Reshaping a minibinder for a DbpA RNA-binding domain

The target is a DbpA RNA-binding domain-containing protein from an unclassified Oleiphilus, possibly just one domain of it.

Target sequence: AKGDYPQADWVSIEVSGGKRDKVRPGDLLGALTAKGGLDGSDVGKIRIVPNASFVAVKADLARKALNMLNEGNIKGRKFRARKLK

Starting binder, 92 residues: MSARERLRDAYNALKAVFEAAEEAEDGGEIDEDALDAALDAFLAAVEAFGDEVRNITRAFLGYFKNAPGVPPSDLIDILDYLYDFIEEIINR

A model of the two together, with the target as the first chain:
Amino acid sequence: AKGDYPQADWVSIEVSGGKRDKVRPGDLLGALTAKGGLDGSDVGKIRIVPNASFVAVKADLARKALNMLNEGNIKGRKFRARKLK
Amino acid sequence: MSARERLRDAYNALKAVFEAAEEAEDGGEIDEDALDAALDAFLAAVEAFGDEVRNITRAFLGYFKNAPGVPPSDLIDILDYLYDFIEEIINR
């Protein structure tokens, strides 16, 4: 059901690519859930702005998410990801 | 039915769930039972196309089930992205 997800600590990750770089929510989700990565249920709200993107992930998985985003490619390009407080 | 046709039917069914919620807009709620059935059908439909397709589909469907506060129109956009991505893999 909608809202079935229990409340959890979430952190936002900023990615240094956005709408101008043709980044779409699916690109971020695909990178995060690649081999050995997160499950889709560990990913929260995604927001794409012109020069950056923001994706919420469960706090326990923030380091793993950063590894997936920093080591992977998005749209065949490398973008920098960092955790926000 | 062919595997491709089952996938298209599953995509259309899931999209219809989101479209119904979008049309209801006066507090529009996603039909939970319809969503669960459509997600199950979509995941079953992709089994014919290998592990890569199954893994990406499972991730996206997990997102749809647990993406609080996302408007139905955004869910439709993400679903269309997923479907296009699957088609690219299949048509390799």

The site spans target residues R24 to I46, taking in helical turns, loops and a strand. The binder meets it with F60, Y63 and N66 on helix 3, and I78 and Y81 on helix 4.

Every structure and binding effect here is computed rather than measured. Each round tests one swap in the binder against the reference, the best design so far.

1. Problem: Binder I78 rests against target P25. What does I78Y do? Solution: It ranks worse, and the model cannot place the binder reliably. A tyrosine ring may be too bulky beside the proline.

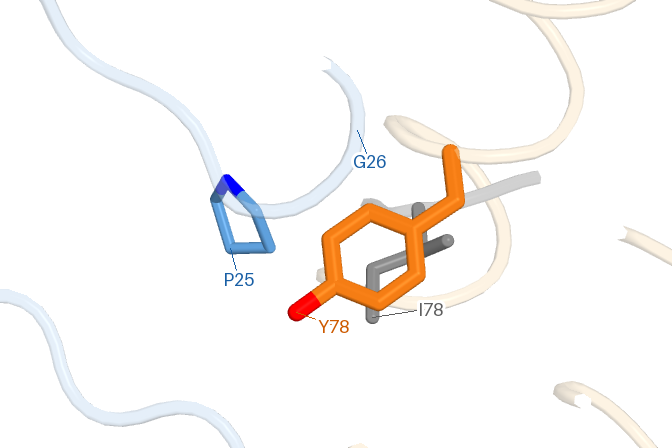
I78Y near target P25 and G26, with the old side chain gray, the new one orange and target residues blue. Throughout, dashed lines are the polar contacts of just the one model drawn; the discussion ignores those that don't recur across predictions.

2. Problem: Binder E87, on helix 4, has no lasting contact with the target. Does E87M matter? Solution: The ranking holds about level. Methionine also stays off the target, so E87 remains.

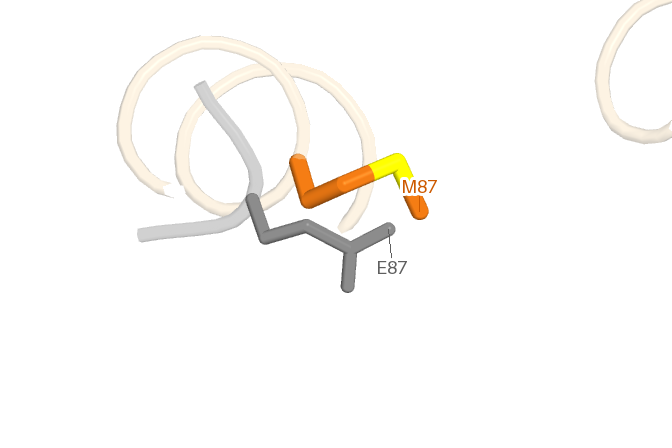
E87M, with no target residue close enough to draw.

3. Problem: Binder Y63 lies against target L29, V43 and G44. How does Y63S fare? Solution: The design ranks worse, with an uncertain binding position. Serine probably cannot cover the nonpolar patch beneath the ring.

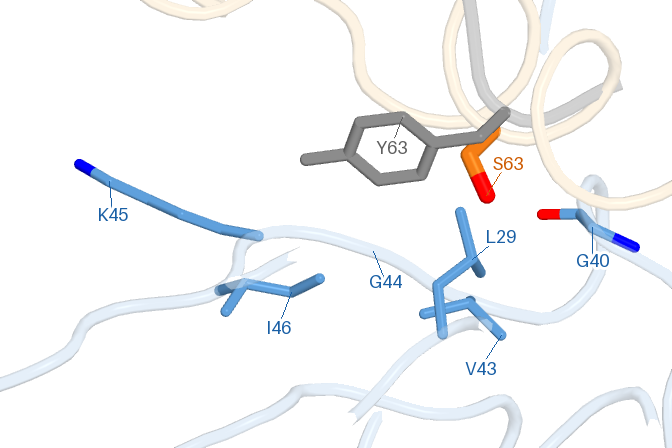
Y63S overlaid on the reference pose, near target L29, V43 and G44.

4. Problem: Binder N55, on helix 3, makes no consistent target contact. What about N55D? Solution: Little changes in the ranking. Aspartate, equally short, finds no partner either, and the reference stands.

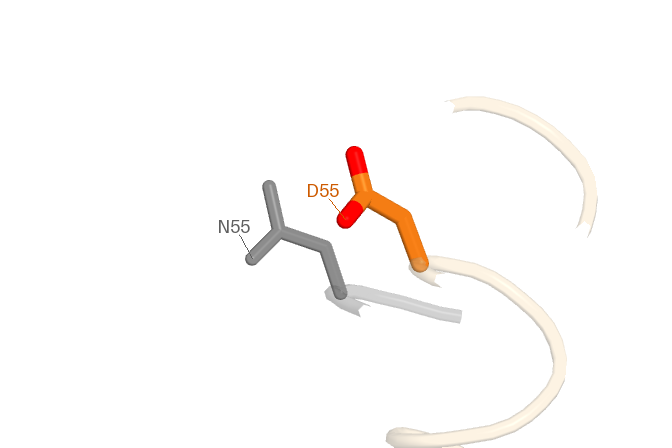
N55D, with no target residue near enough to show.

5. Problem: Binder E32, on helix 2, has no regular partner on the target. What follows from E32L? Solution: It ranks about the same and is not kept. Leucine forms no lasting contact, though binder F60 trades target G26 for G30.

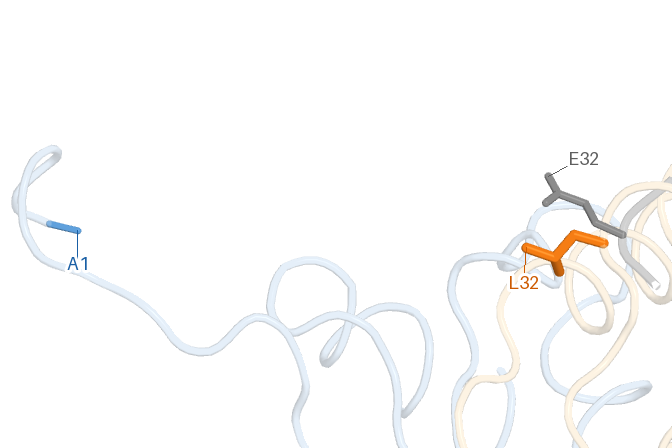
E32L with target A1.

6. Problem: Binder G62 only grazes target G40 and S41. What happens with G62S? Solution: The design ranks better and becomes the reference. Serine hydrogen bonds to target D39 and the S41 backbone, while binder F60 gains contact with G30. A small hydroxyl seems well matched to this close, polar spot.

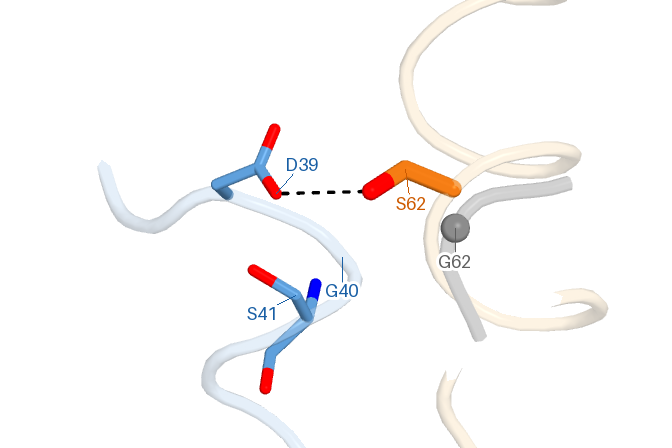
G62S beside target D39, G40 and S41.

7. Problem: In this reference, binder Y63 touches target L29, G40, V43 and G44, and hydrogen bonds to the G44 backbone. How does Y63D compare? Solution: It ranks far worse, and no dependable binding arrangement emerges. A short, charged side chain is probably a poor cover for leucine and valine.

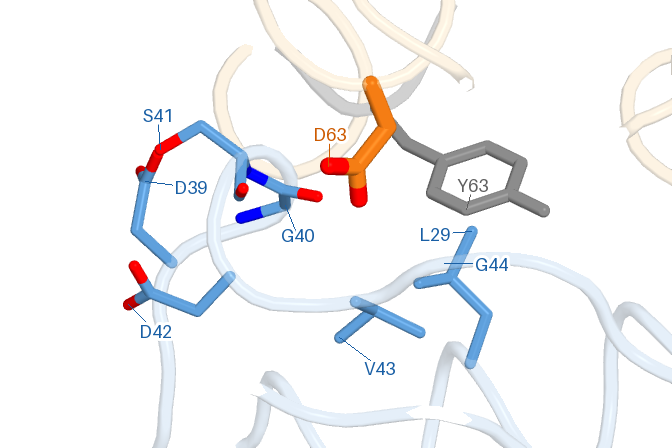
Y63D overlaid on the reference pose, near target L29, G40, V43 and G44.

8. Problem: What if Y63K puts a long, positive side chain on that same target patch? Solution: This ranks far worse too, leaving the binder's placement unclear. Lysine has reach, but likely cannot mimic a flat ring.

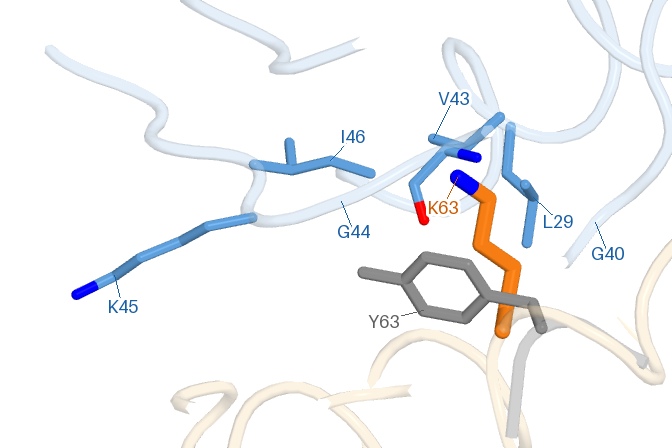
Y63K overlaid on the reference pose, near target L29, V43 and G44.

9. Problem: Binder S62 hydrogen bonds to target D39 and the S41 backbone. What does S62F bring? Solution: A far worse ranking, with no trustworthy model of the complex. Phenylalanine cannot make those side-chain bonds and probably crowds a gap that accepts glycine or serine.

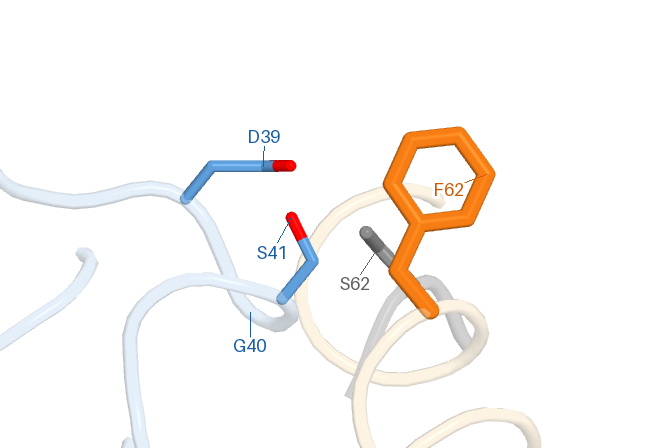
S62F beside target D39, G40 and S41.

10. Problem: Binder Y63 spans target L29 to the G44 backbone. How does a different ring, Y63H, perform? Solution: The design ranks far worse, and its docking is uncertain. Histidine is shorter and more polar, so it may supply neither the packing nor the hydrogen bond.

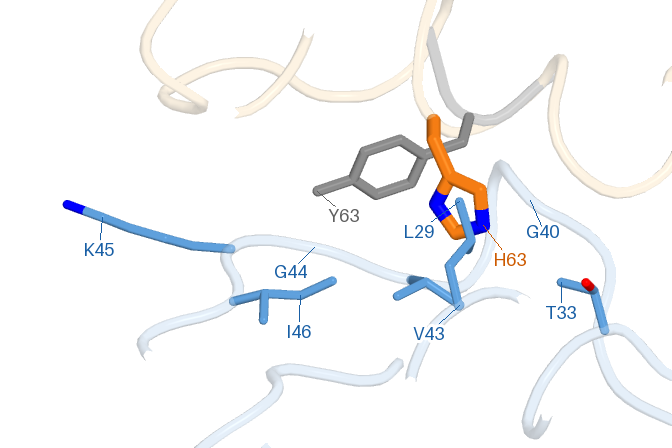
Y63H overlaid on the reference pose, near target L29, V43 and G44.

11. Problem: Target L29 and V43, under binder Y63, are hydrophobic. Where does Y63L land? Solution: It ranks far worse, again without a reliable placement. Hydrophobicity alone appears insufficient, since leucine lacks tyrosine's length, flat face and hydroxyl.

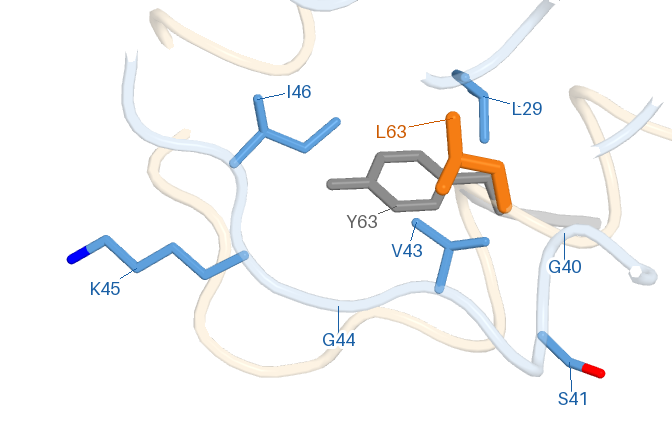
Y63L overlaid on the reference pose, near target L29, V43 and G44.

12. Problem: Binder I78 still sits against target P25. What is the effect of I78H? Solution: The ranking is far worse and the binding position doubtful. Like tyrosine, histidine puts a ring with a polar group where a compact hydrocarbon seems to fit.

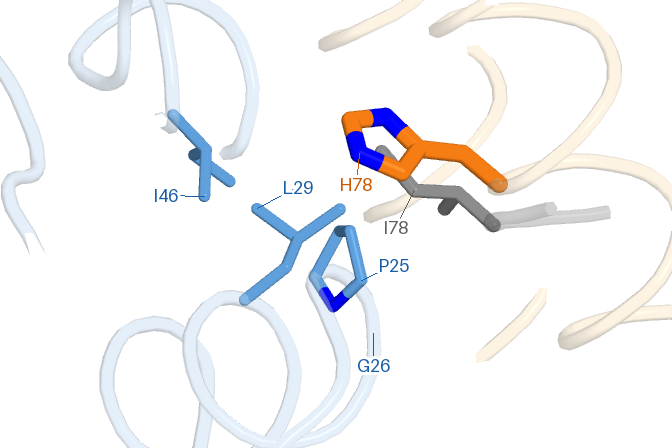
I78H near target P25, G26, L29 and I46.

13. Problem: What happens when Y63W sets a larger ring system where binder Y63 meets target L29, V43 and G44? Solution: It ranks worse, a milder drop than the other swaps here against this reference, though its placement is also unsure. Tryptophan may keep some packing while missing tyrosine's hydrogen-bond geometry.

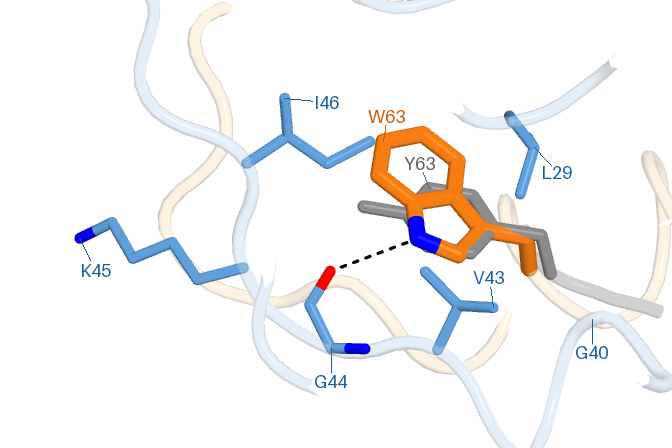
Y63W near target L29, G40, V43 and G44.

14. Problem: Binder N66 leans on target S41. How does N66L do? Solution: The swap ranks worse. Leucine still touches S41, but binder S62 loses its hydrogen bond to that residue's backbone. Asparagine may help keep its neighbour in position.

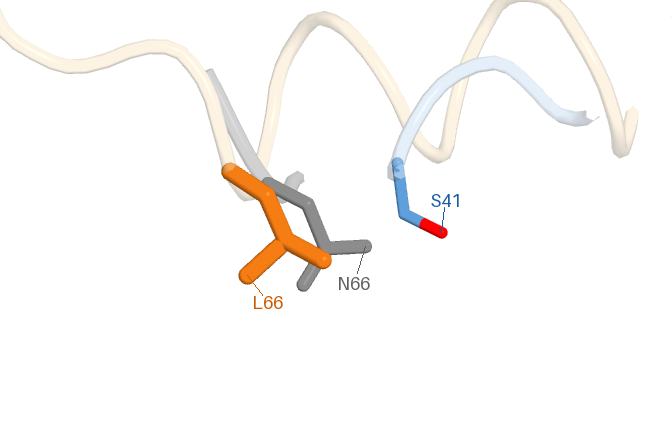
N66L beside target S41.

15. Problem: Binder V70, in a loop, just brushes target G44 and K45. What does V70E change? Solution: The design ranks about level and is set aside. Glutamate contacts K45, forms a salt bridge with it and hydrogen bonds to the I46 backbone. Binder A59 and S62 also gain contacts with target G40. However, the S62 bond to S41 disappears, as do the contacts of binder Y63 with G44 and Y81 with R24. Gains and losses may cancel.

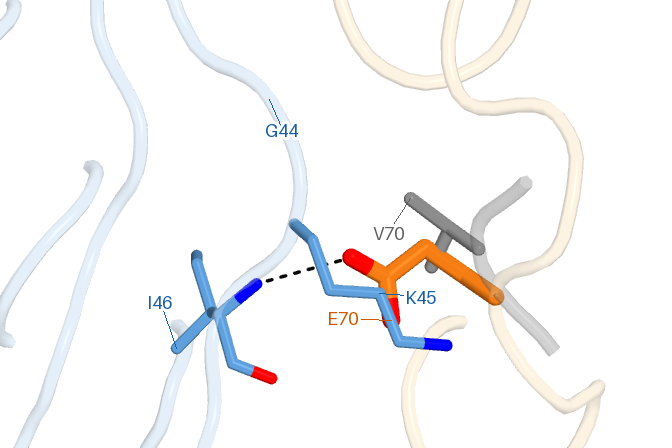
V70E near target G44, K45 and I46.

16. Problem: What if N66D gives binder N66, next to target S41, a negative charge at similar size? Solution: The result ranks worse. Aspartate keeps the S41 contact, but binder S62, now against G40, loses its hydrogen bonds to D39 and S41. As with leucine, the cost seems to come from disturbing S62.

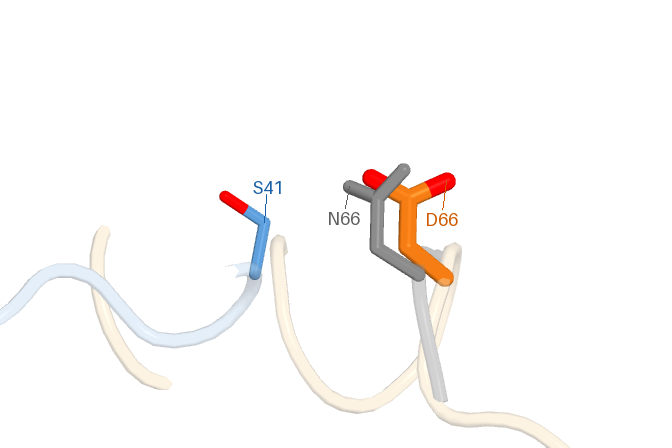
N66D beside target S41.

17. Problem: How does I78R fare at binder I78's contact with target P25? Solution: It ranks far worse, and the model finds no convincing fit. All the replacements tried here are larger or more polar than isoleucine, suggesting a snug, nonpolar seat.

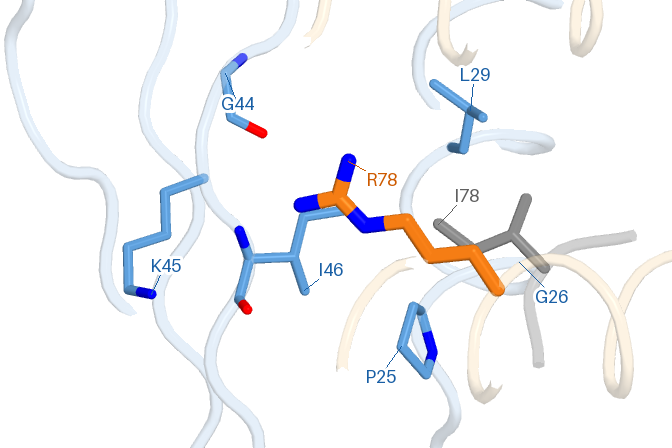
I78R near target P25, G26, L29 and I46.

18. Problem: Binder Y81 contacts target R24, G26 and D27, hydrogen bonding to D27. What comes of Y81T? Solution: The design ranks far better and is the new reference. Threonine keeps R24 and G26 but gives up D27. Binder D84 now forms a salt bridge with target R24, I78 reaches G26, and S62 meets G40. Removing the ring probably lets helix 4 settle closer, outweighing the lost bond.

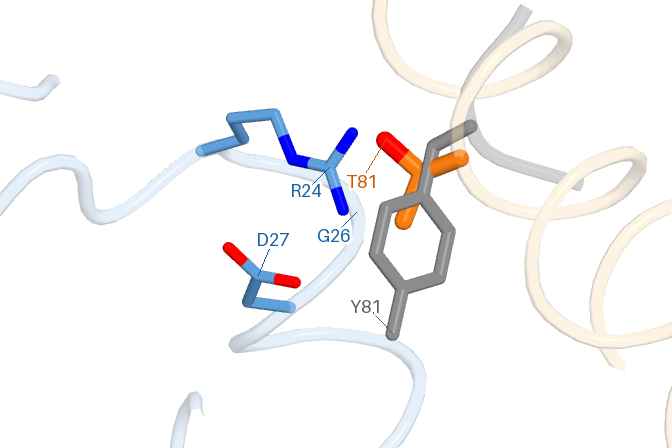
Y81T near target R24, G26 and D27.

19. Problem: Binder N55 still has no steady hold on the target. What does N55R do? Solution: It ranks better and is kept. Arginine hydrogen bonds to the backbone of target T33 and lies along A34 and K35. Its length likely bridges a gap that asparagine and aspartate cannot.

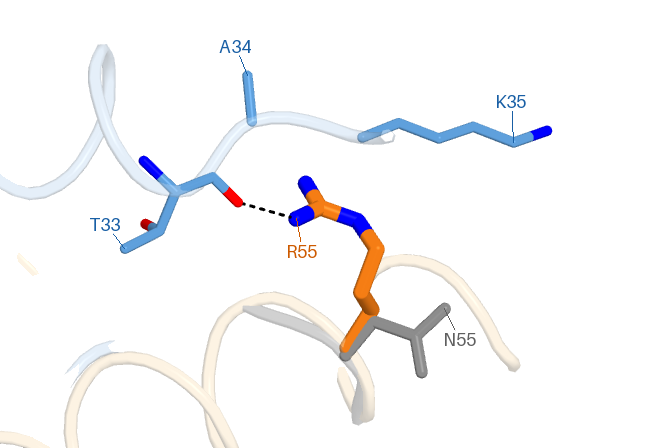
N55R near target T33, A34 and K35.

The best design carries G62S, Y81T and N55R. It ranks far better than the start, and its interface is predicted with confidence.

Final binder: MSARERLRDAYNALKAVFEAAEEAEDGGEIDEDALDAALDAFLAAVEAFGDEVRRITRAFLSYFKNAPGVPPSDLIDILDTLYDFIEEIINR

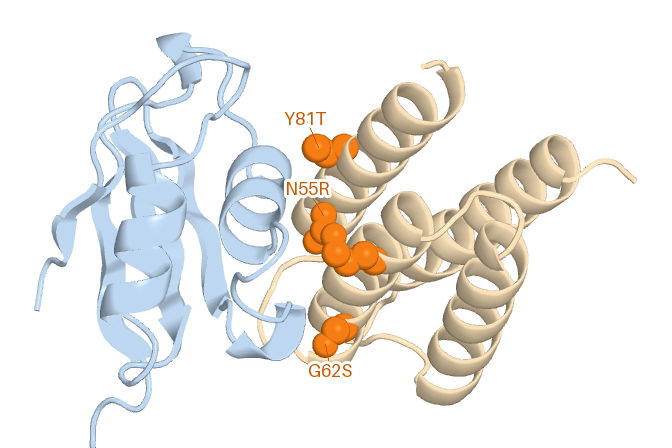
The final complex, with the target pale blue, the binder pale orange and the side chains changed from the start as orange spheres.

So what does this target want? On binder helix 3, the predictions favor tyrosine at 63, covering target L29 and V43 and hydrogen bonding to the G44 backbone. Every substitute tried there ranks worse. They favor a small hydroxyl at 62 for target D39 and S41, asparagine beside it at 66, and a long arginine at 55 reaching target T33 to K35. Binder A59 meets target T33, and F60 covers G26, L29 and G30, though neither position was varied.

On helix 4, the predictions favor a compact hydrophobe at 78 against target P25 and G26, and a small threonine at 81, with binder D84 pairing with target R24.

They argue against bulk at binder positions 62 and 81, rings or charge at 78, and leucine or aspartate at 66. Swaps away from the interface make little predicted difference, and a new salt bridge, as at 70, may bring no gain when existing contacts are lost.